A binder at this site on the DUF4426 domain-containing protein from Xanthomonadaceae had to cover hydrophobic side chains on strands and a helix while accommodating the arginines and acids among them. Burying the former is generally favorable, but burying a charge without a partner is costly.

Target sequence: MEEATVRSGDVSIRASVVPTASLNPVVASRYGIQSGPGVVLLLVGVRQGEGMQETALPARITATATDLRGTRTRIELREIRTGELVDYAGTVRVTPPETLRFELEAEHAAGAPSGLSFSRDLYP

Starting nanobody (VHH): QVQLVETGGGLVQPGGSLRLSCTASGFNLDYAAMTWYRQAPGKQRELVAVINDILFYQNYTDSVRGRFTISRDNTKNMVYLQMNSLKPEDTAVYYCNVDGSDSWGQGTQVTVSS

The predicted pose of the binder on its target:
């Protein structure tokens, strides 16, 4: 499992991209998504602090994916809460094999917005 | 059909330790966010711990932070809760679950008493 991460001060952004075909239906339902061929899940979490003091930090997240032709797609994220844990989930359709560049910006109460960019190669 | 079975509970003295296990059958734990909850008599079920390996994240309710550790072994399809420095307030039936599920197993009783 590849996780993209960035830390700025005591705030970190973590993101993972998972093929929805790999998800158990219970898990897909939890994230409010319809699994299918060529559908990938983007899961994002924003955290504050370190170690055992690390907590979820609610954020407004802007997410886009750009393909190699330069076509940009906005990824709509929904909030997923378990107690005080908060994460954000959304999907994007791809035509594997495909490379996507993800760009995330998180606005939160802990300071200046935080950003994370990364690329993923997506296979059938 | 998902089936989760909790084991490892028992009677222990204050300050003692227990390790709870959660075994899944009919369901692969890969990519699932897994939780432990507990329910004391006359109280509502409360979240104790959560683990999400997709984001490499673990979190705990404040009353157990630093004493309990959630972990998972996906090769064995198991989730664990290591409970150290147990207190009488930890007495409850403990349940594991897939995050967001309303389906609960029988749980495992933990009793911390002198």
């Amino acid at each position: 499992m590849e996780e993209a991460t960035v830390r700025s001060g005591d705030v970190s952004i973590r993101a993972s991209v998972v093929p929805t075909a790999s998800l158990n239906p219970v898990v897909a339902s939890r994230y409010g998504i319809q699994s299918g061929p060529g559908v990938v899940l983007l899961l994002v979490g924003v955290r504050q602090g370190e170690g055992m003091q690390e907590t979820a930090l609610p954020a407004r997240i802007t997410a886009t994916a750009t393909d190699l032709r330069g076509t940009r797609t906005r990824i709509e994220l929904r909030e997923i809460r378990t107690g005080e844990l908060v994460d954000y989930a959304g999907t994007v359709r791809v035509t594997p094999p495909e490379t996507l560049r993800f760009e995330l910006e998180a606005e939160h109460a802990a300071g200046a917005p935080s950003g994370l960019s990364f690329s993923r190669d997506l296979y059938p | 059909q998902v089936q989760l079975v909790e084991t490892g509970g028992g009677l222990v003295q204050p300050g003692g330790s227990l390790r709870l296990s959660c075994t899944a059958s009919g369901f692969n734990l890969d990519y699932a966010a897994m939780t432990w909850y507990r329910q004391a008599p006359g109280k509502q079920r409360e979240l104790v711990a959560v683990i999400n390996d997709i984001l490499f994240y673990q979190n705990y309710t404040d009353s157990v932070r630093g004493r309990f550790t959630i972990s998972r072994d996906n090769t064995k399809n198991m989730v664990y809760l290591q409970m150290n420095s147990l207190k009488p307030e930890d007495t409850a039936v403990y349940y594991c679950n897939v995050d967001g599920s309303d389906s609960w197993g029988q749980g495992t009783q933990v009793t911390v008493s002198s």

Numbering is sequential along each chain, and each variant was built on the current lead. No binding was measured; all structures and outcomes came from computational prediction.

The predicted effect of F27L+T35A on binding was a reduction. In CDR1, Phe27 had rested on the target's Asn24 and Val27, while Thr35 only grazed target Thr82. The variant could not be placed reliably. Losing the aromatic surface may have mattered, but the edits were not separated.

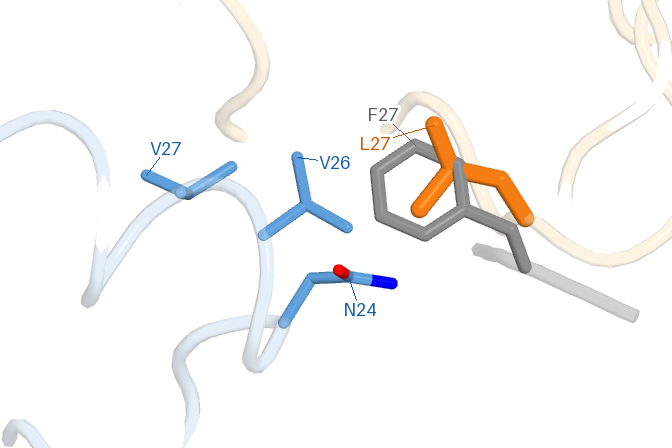
F27L beside target Asn24, Val26 and Val27, with the old side chain gray, the new one orange and target residues blue. The close-ups each come from a single predicted structure, whose polar contacts are dashed; the text follows the consensus of the predictions, so the two can differ.

The binder carrying L55I was predicted to underperform the current lead. Leu55 in CDR2 had lain against the target's Arg14, Ala15, Leu43 and Asp87, and its replacement left no dependable model of the complex. Isoleucine branches next to the backbone, which may have suited this turn of the loop poorly.

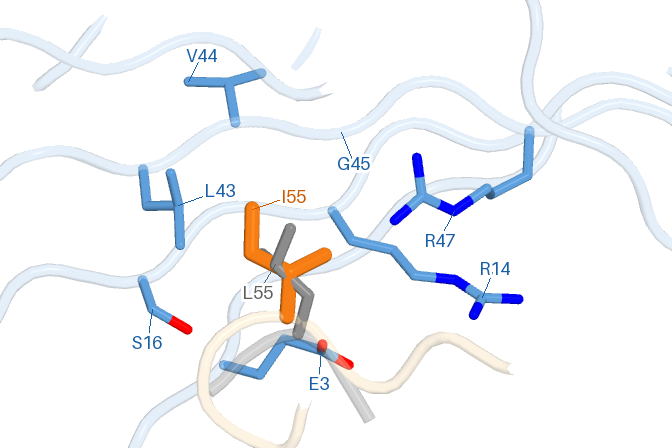
L55I near target Arg14, Ser16 and Leu43.

I54L+F56G registered as a predicted affinity gain and became the current lead. Leu54 kept isoleucine's backbone hydrogen bond to target Ser16 and its packing on Val18 and Leu43, and also packed against Ser16. Gly56 traded a ring lying on target Glu3 for a backbone bond to it, keeping the bond to Arg14. Binder Leu55 also bonded to that arginine, suggesting that the loop's main chain fitted the strand better.

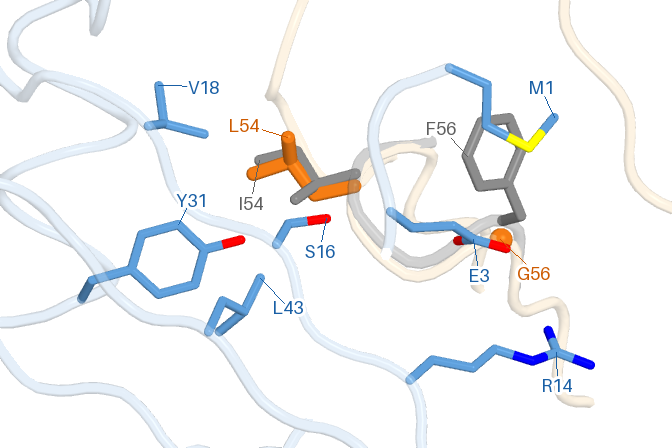
I54L+F56G among target Glu3, Arg14, Ser16, Val18 and Leu43.

Adding L54E+Y57M was expected to make binding much weaker. Binder Leu54 had covered the target's Val18 and Leu43, and Tyr57 had touched its Arg14, Gly45, Arg47 and Glu54. No trustworthy binding mode emerged. A carboxylate on that hydrophobic patch was a plausible cause, though the tyrosine was lost too.

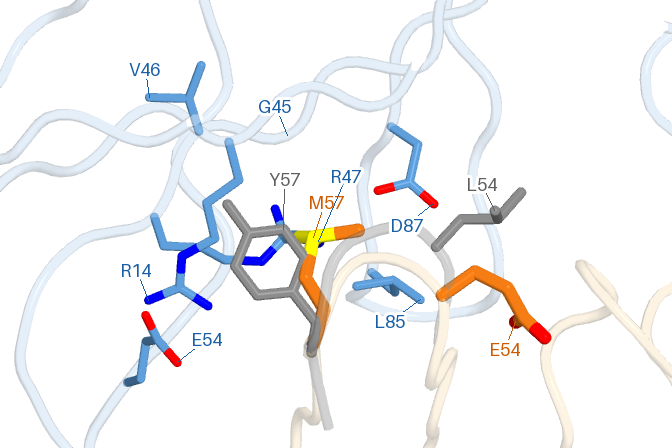
L54E+Y57M near target Arg14, Gly45, Arg47 and Glu54.

As for L55A+Y57K, it hurt predicted binding, and the binder's placement was again uncertain. Alanine removed most of the side chain lying on target Leu43 and Val44. Lysine replaced a tyrosine bonded to the backbone of target Gly45, possibly bringing positive charge too near the target's Arg14 and Arg47.

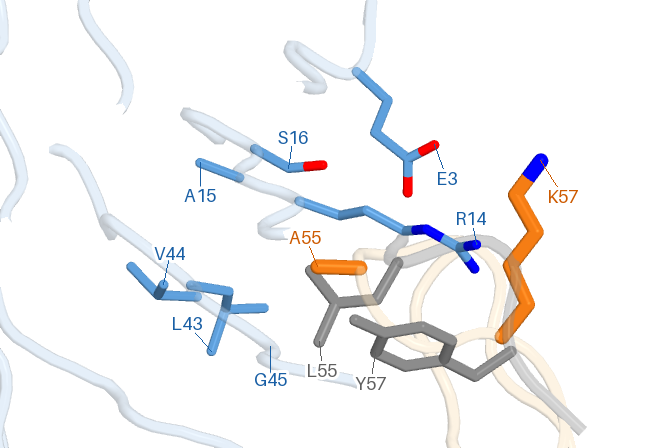
L55A+Y57K near target Arg14, Leu43, Val44 and Gly45.

The computed effect of D53N was about neutral, and it was not kept. Neither side chain held a steady target contact, so the charge at this CDR2 position apparently mattered little.

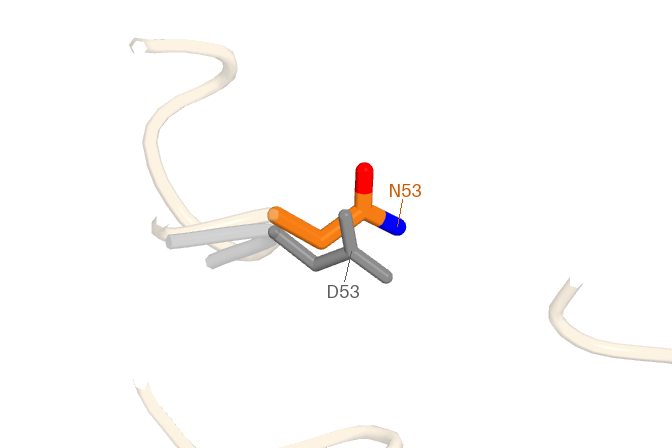
D53N, with no target residue close enough to draw.

With D99Y, the binder fell short of the current lead in predicted binding. Asp99 in CDR3 had formed a salt bridge with target Arg30 and a hydrogen bond to Thr82. Tyrosine is bulkier and cannot supply that charge pairing, which probably explains why no convincing complex was found.

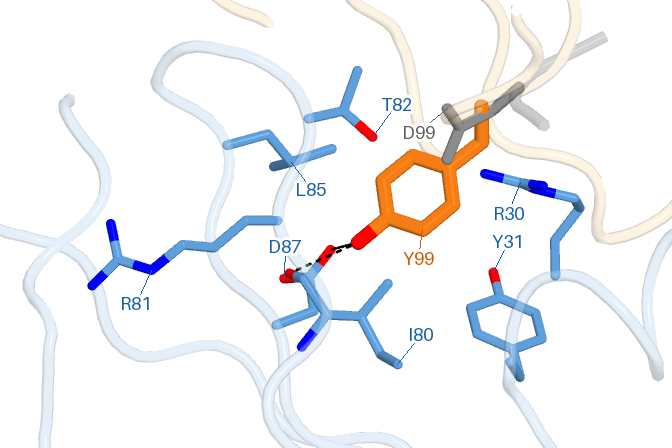
D99Y near target Arg30, Tyr31 and Thr82.

A33I+Y57G came out as a large predicted gain and was carried forward. Ala33 in CDR1 had made no steady contact, whereas Ile33 reached the target's Tyr31 and Thr82. Gly57 gave up the tyrosine's broad contacts and merely brushed target Arg47 and Leu85, while binder Asn52 gained a hydrogen bond to target Tyr31. Filling a gap in CDR1 and removing bulk from CDR2 could each have helped.

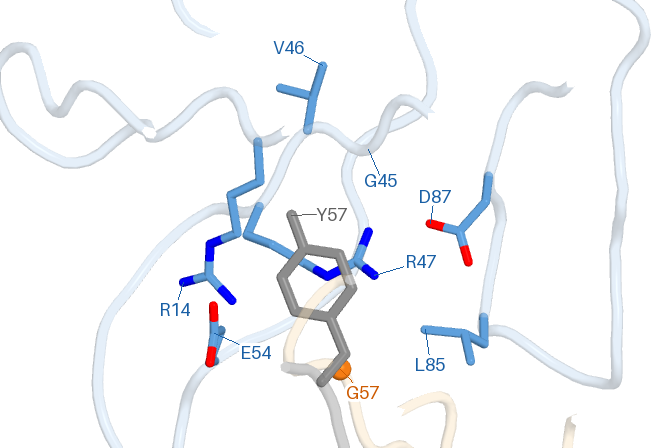
Y57G near target Arg14, Gly45, Arg47 and Leu85.

Introducing D53E was expected to leave binding much the same, and the current lead stayed. The longer acid, like aspartate, found no lasting partner on the target.

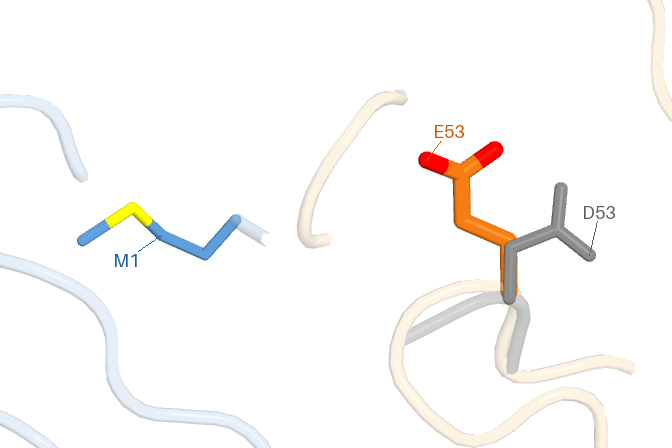
D53E near target Met1.

Next came I33F+D99R, which badly hurt modelled binding. Phe33 still touched target Tyr31 but exchanged Thr82 for Leu85. Arg99 hydrogen-bonded to target Thr82 and the backbone of Ile80 and Arg81, yet put a positive charge beside Arg30, where the salt bridge had been. Repulsion may have outweighed the new bonds, although the larger residue at 33 could have contributed.

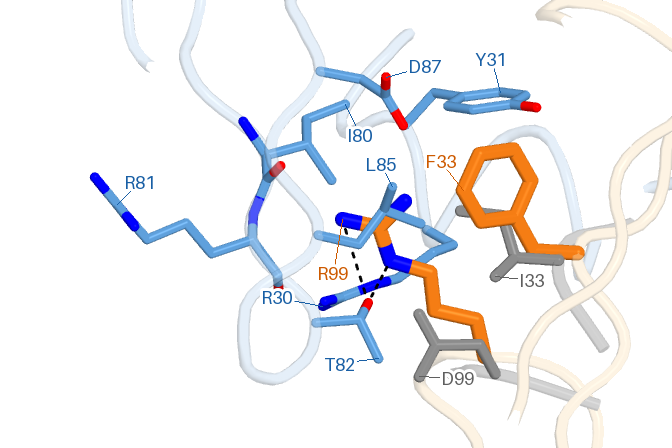
I33F+D99R near target Arg30, Tyr31, Ile80, Thr82 and Leu85.

The predicted effect of D53P+L55G was an improvement, giving a new current lead. Pro53 lightly touched the target's Tyr31 and Leu43, where aspartate had made no steady contact. Gly55 lost leucine's packing, but its backbone now bonded to target Glu3 and Arg47 as well as Arg14. Binder Leu54 left target Ser16 and Val18 and picked up Glu3 and Ala15. Proline restricts a backbone and glycine frees it, so together they may have allowed a loop shape that isoleucine or alanine at 55 had not.

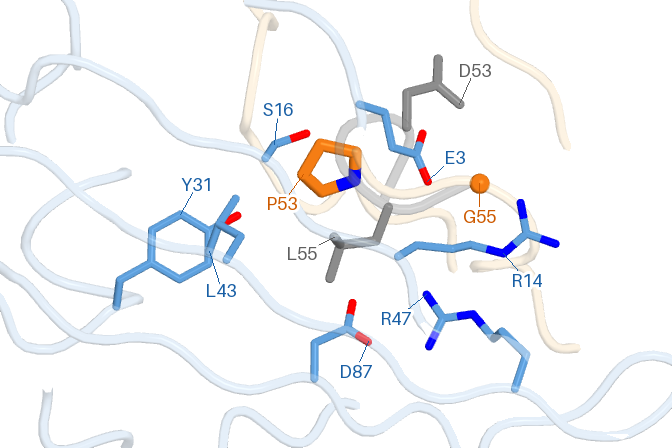
D53P+L55G among target Glu3, Arg14, Tyr31, Leu43 and Arg47.

The L54M+N59D variant was computed to bind less well than the current lead. Leu54 had nestled against the target's Glu3, Arg14, Ala15, Leu43 and Val44; methionine retained only Glu3. Asp59 gained a backbone partner in target Glu84, which asparagine had barely reached, but binder Gly55 lost its bond to target Arg47. The lost hydrophobic packing seemed the likelier cost.

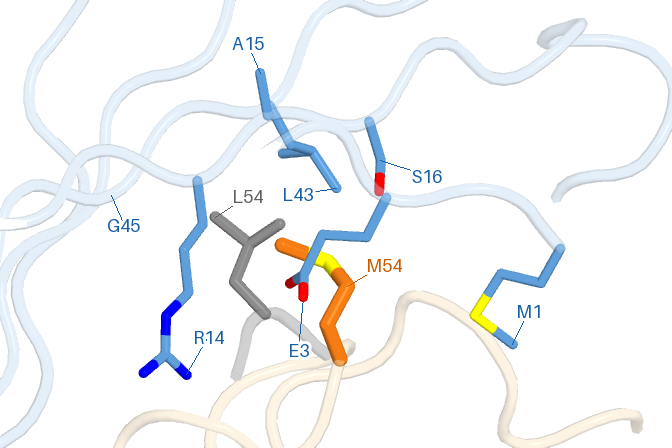
L54M near target Glu3, Arg14, Ala15 and Leu43.

G57Y+S101V was flagged as a large predicted affinity loss. Val101 in CDR3, like serine, only skimmed target Val26. The restored Tyr57 reached far more than glycine had, touching the target's Arg47, Glu54, Thr55 and Leu85 and bonding to the Ala56 backbone. However, binder Ile33 lost target Tyr31, binder Leu54 lost Glu3, and binder Gly55 lost Arg47, suggesting that the ring displaced better contacts.

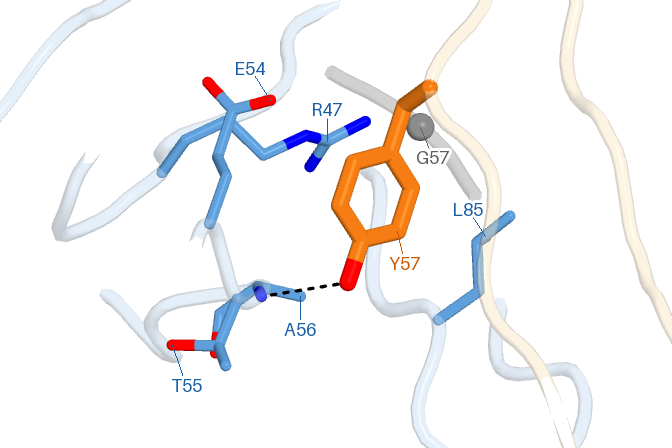
G57Y near target Arg47, Glu54, Thr55, Ala56 and Leu85.

Adding Y31F+G57S was expected to weaken binding. Binder Phe31 kept tyrosine's packing on target Val18 and Leu23 but lost its hydrogen bond to the Met1 backbone. Ser57 bonded to target Arg47, yet binder Ile33, Leu54 and Gly55 lost the same contacts as with Tyr57. Even a small side chain at 57 may have disturbed the loop, though the missing hydroxyl at 31 could also have counted.

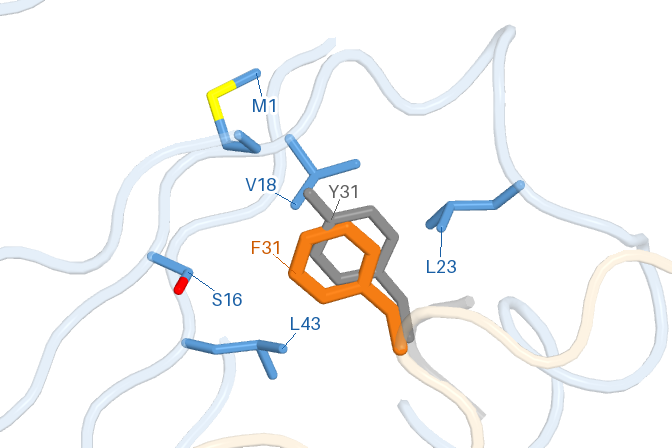
Y31F near target Met1, Val18 and Leu23.

Turning to V50T+G56N, this pair sharply reduced predicted binding. Val50 had packed on the target's Thr82 and Leu85; the more polar threonine kept only Leu85. Asn56 leaned on target Arg14 in place of glycine's backbone bond to Arg47. Either loss could have been responsible.

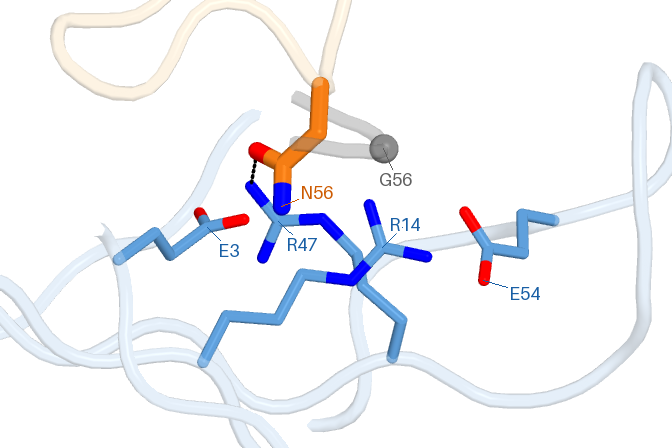
G56N near target Glu3, Arg14 and Arg47.

The modelled effect of N52S on binding was an improvement, and the edit was kept. Asn52 had packed on the target's Leu85 and Asp87 and hydrogen-bonded to the latter. Serine preserved that bond and the Leu85 contact and added a bond to target Arg47, although binder Leu54 lost touch with target Glu3. The compact hydroxyl, able to donate and accept, appeared well suited to bridging an acid and a base.

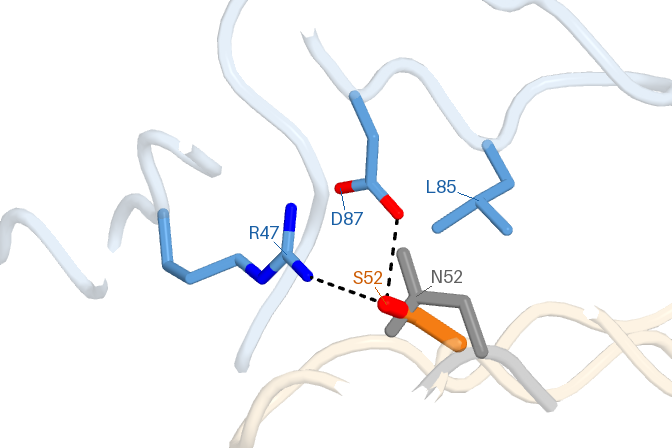
N52S beside target Arg47, Leu85 and Asp87.

The best design carried A33I+N52S+D53P+I54L+L55G+F56G+Y57G. It was predicted to bind far better than the start, with a confidently modelled interface.

Final sequence: QVQLVETGGGLVQPGGSLRLSCTASGFNLDYAIMTWYRQAPGKQRELVAVISPLGGGQNYTDSVRGRFTISRDNTKNMVYLQMNSLKPEDTAVYYCNVDGSDSWGQGTQVTVSS

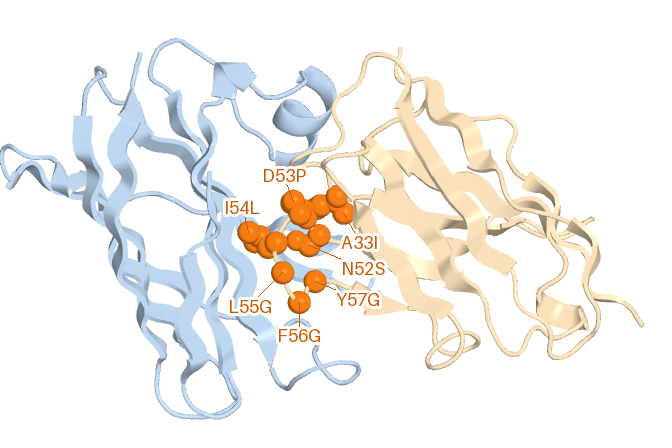
The final complex, with the target pale blue, the binder pale orange and side chains that differ from the start as orange spheres.

Overall, the predictions favored a few hydrophobic anchors and a CDR2 that met the target's charges through its backbone and one small polar group. On the binder, Leu54 covered target Leu43 and Val44, Ile33 met target Tyr31, and Val50 covered target Thr82 and Leu85. The binder's aromatic Phe27 and Tyr31 lay on target Val27 and on Val18 and Leu23, respectively. Glycines at 55 to 57, following Pro53, accompanied backbone bonds to target Glu3 and Arg47. Binder Ser52 linked target Arg47 and Asp87, and binder Asp99 supplied the acid for target Arg30.

The predictions disfavored aromatic or positive residues at binder position 99, glutamate or methionine at 54, isoleucine at 55, and side chains put back at 56 or 57, even when they made contacts of their own. Most of these preferences came from paired edits, so they were less certain than those isolated by L55I, D99Y and N52S.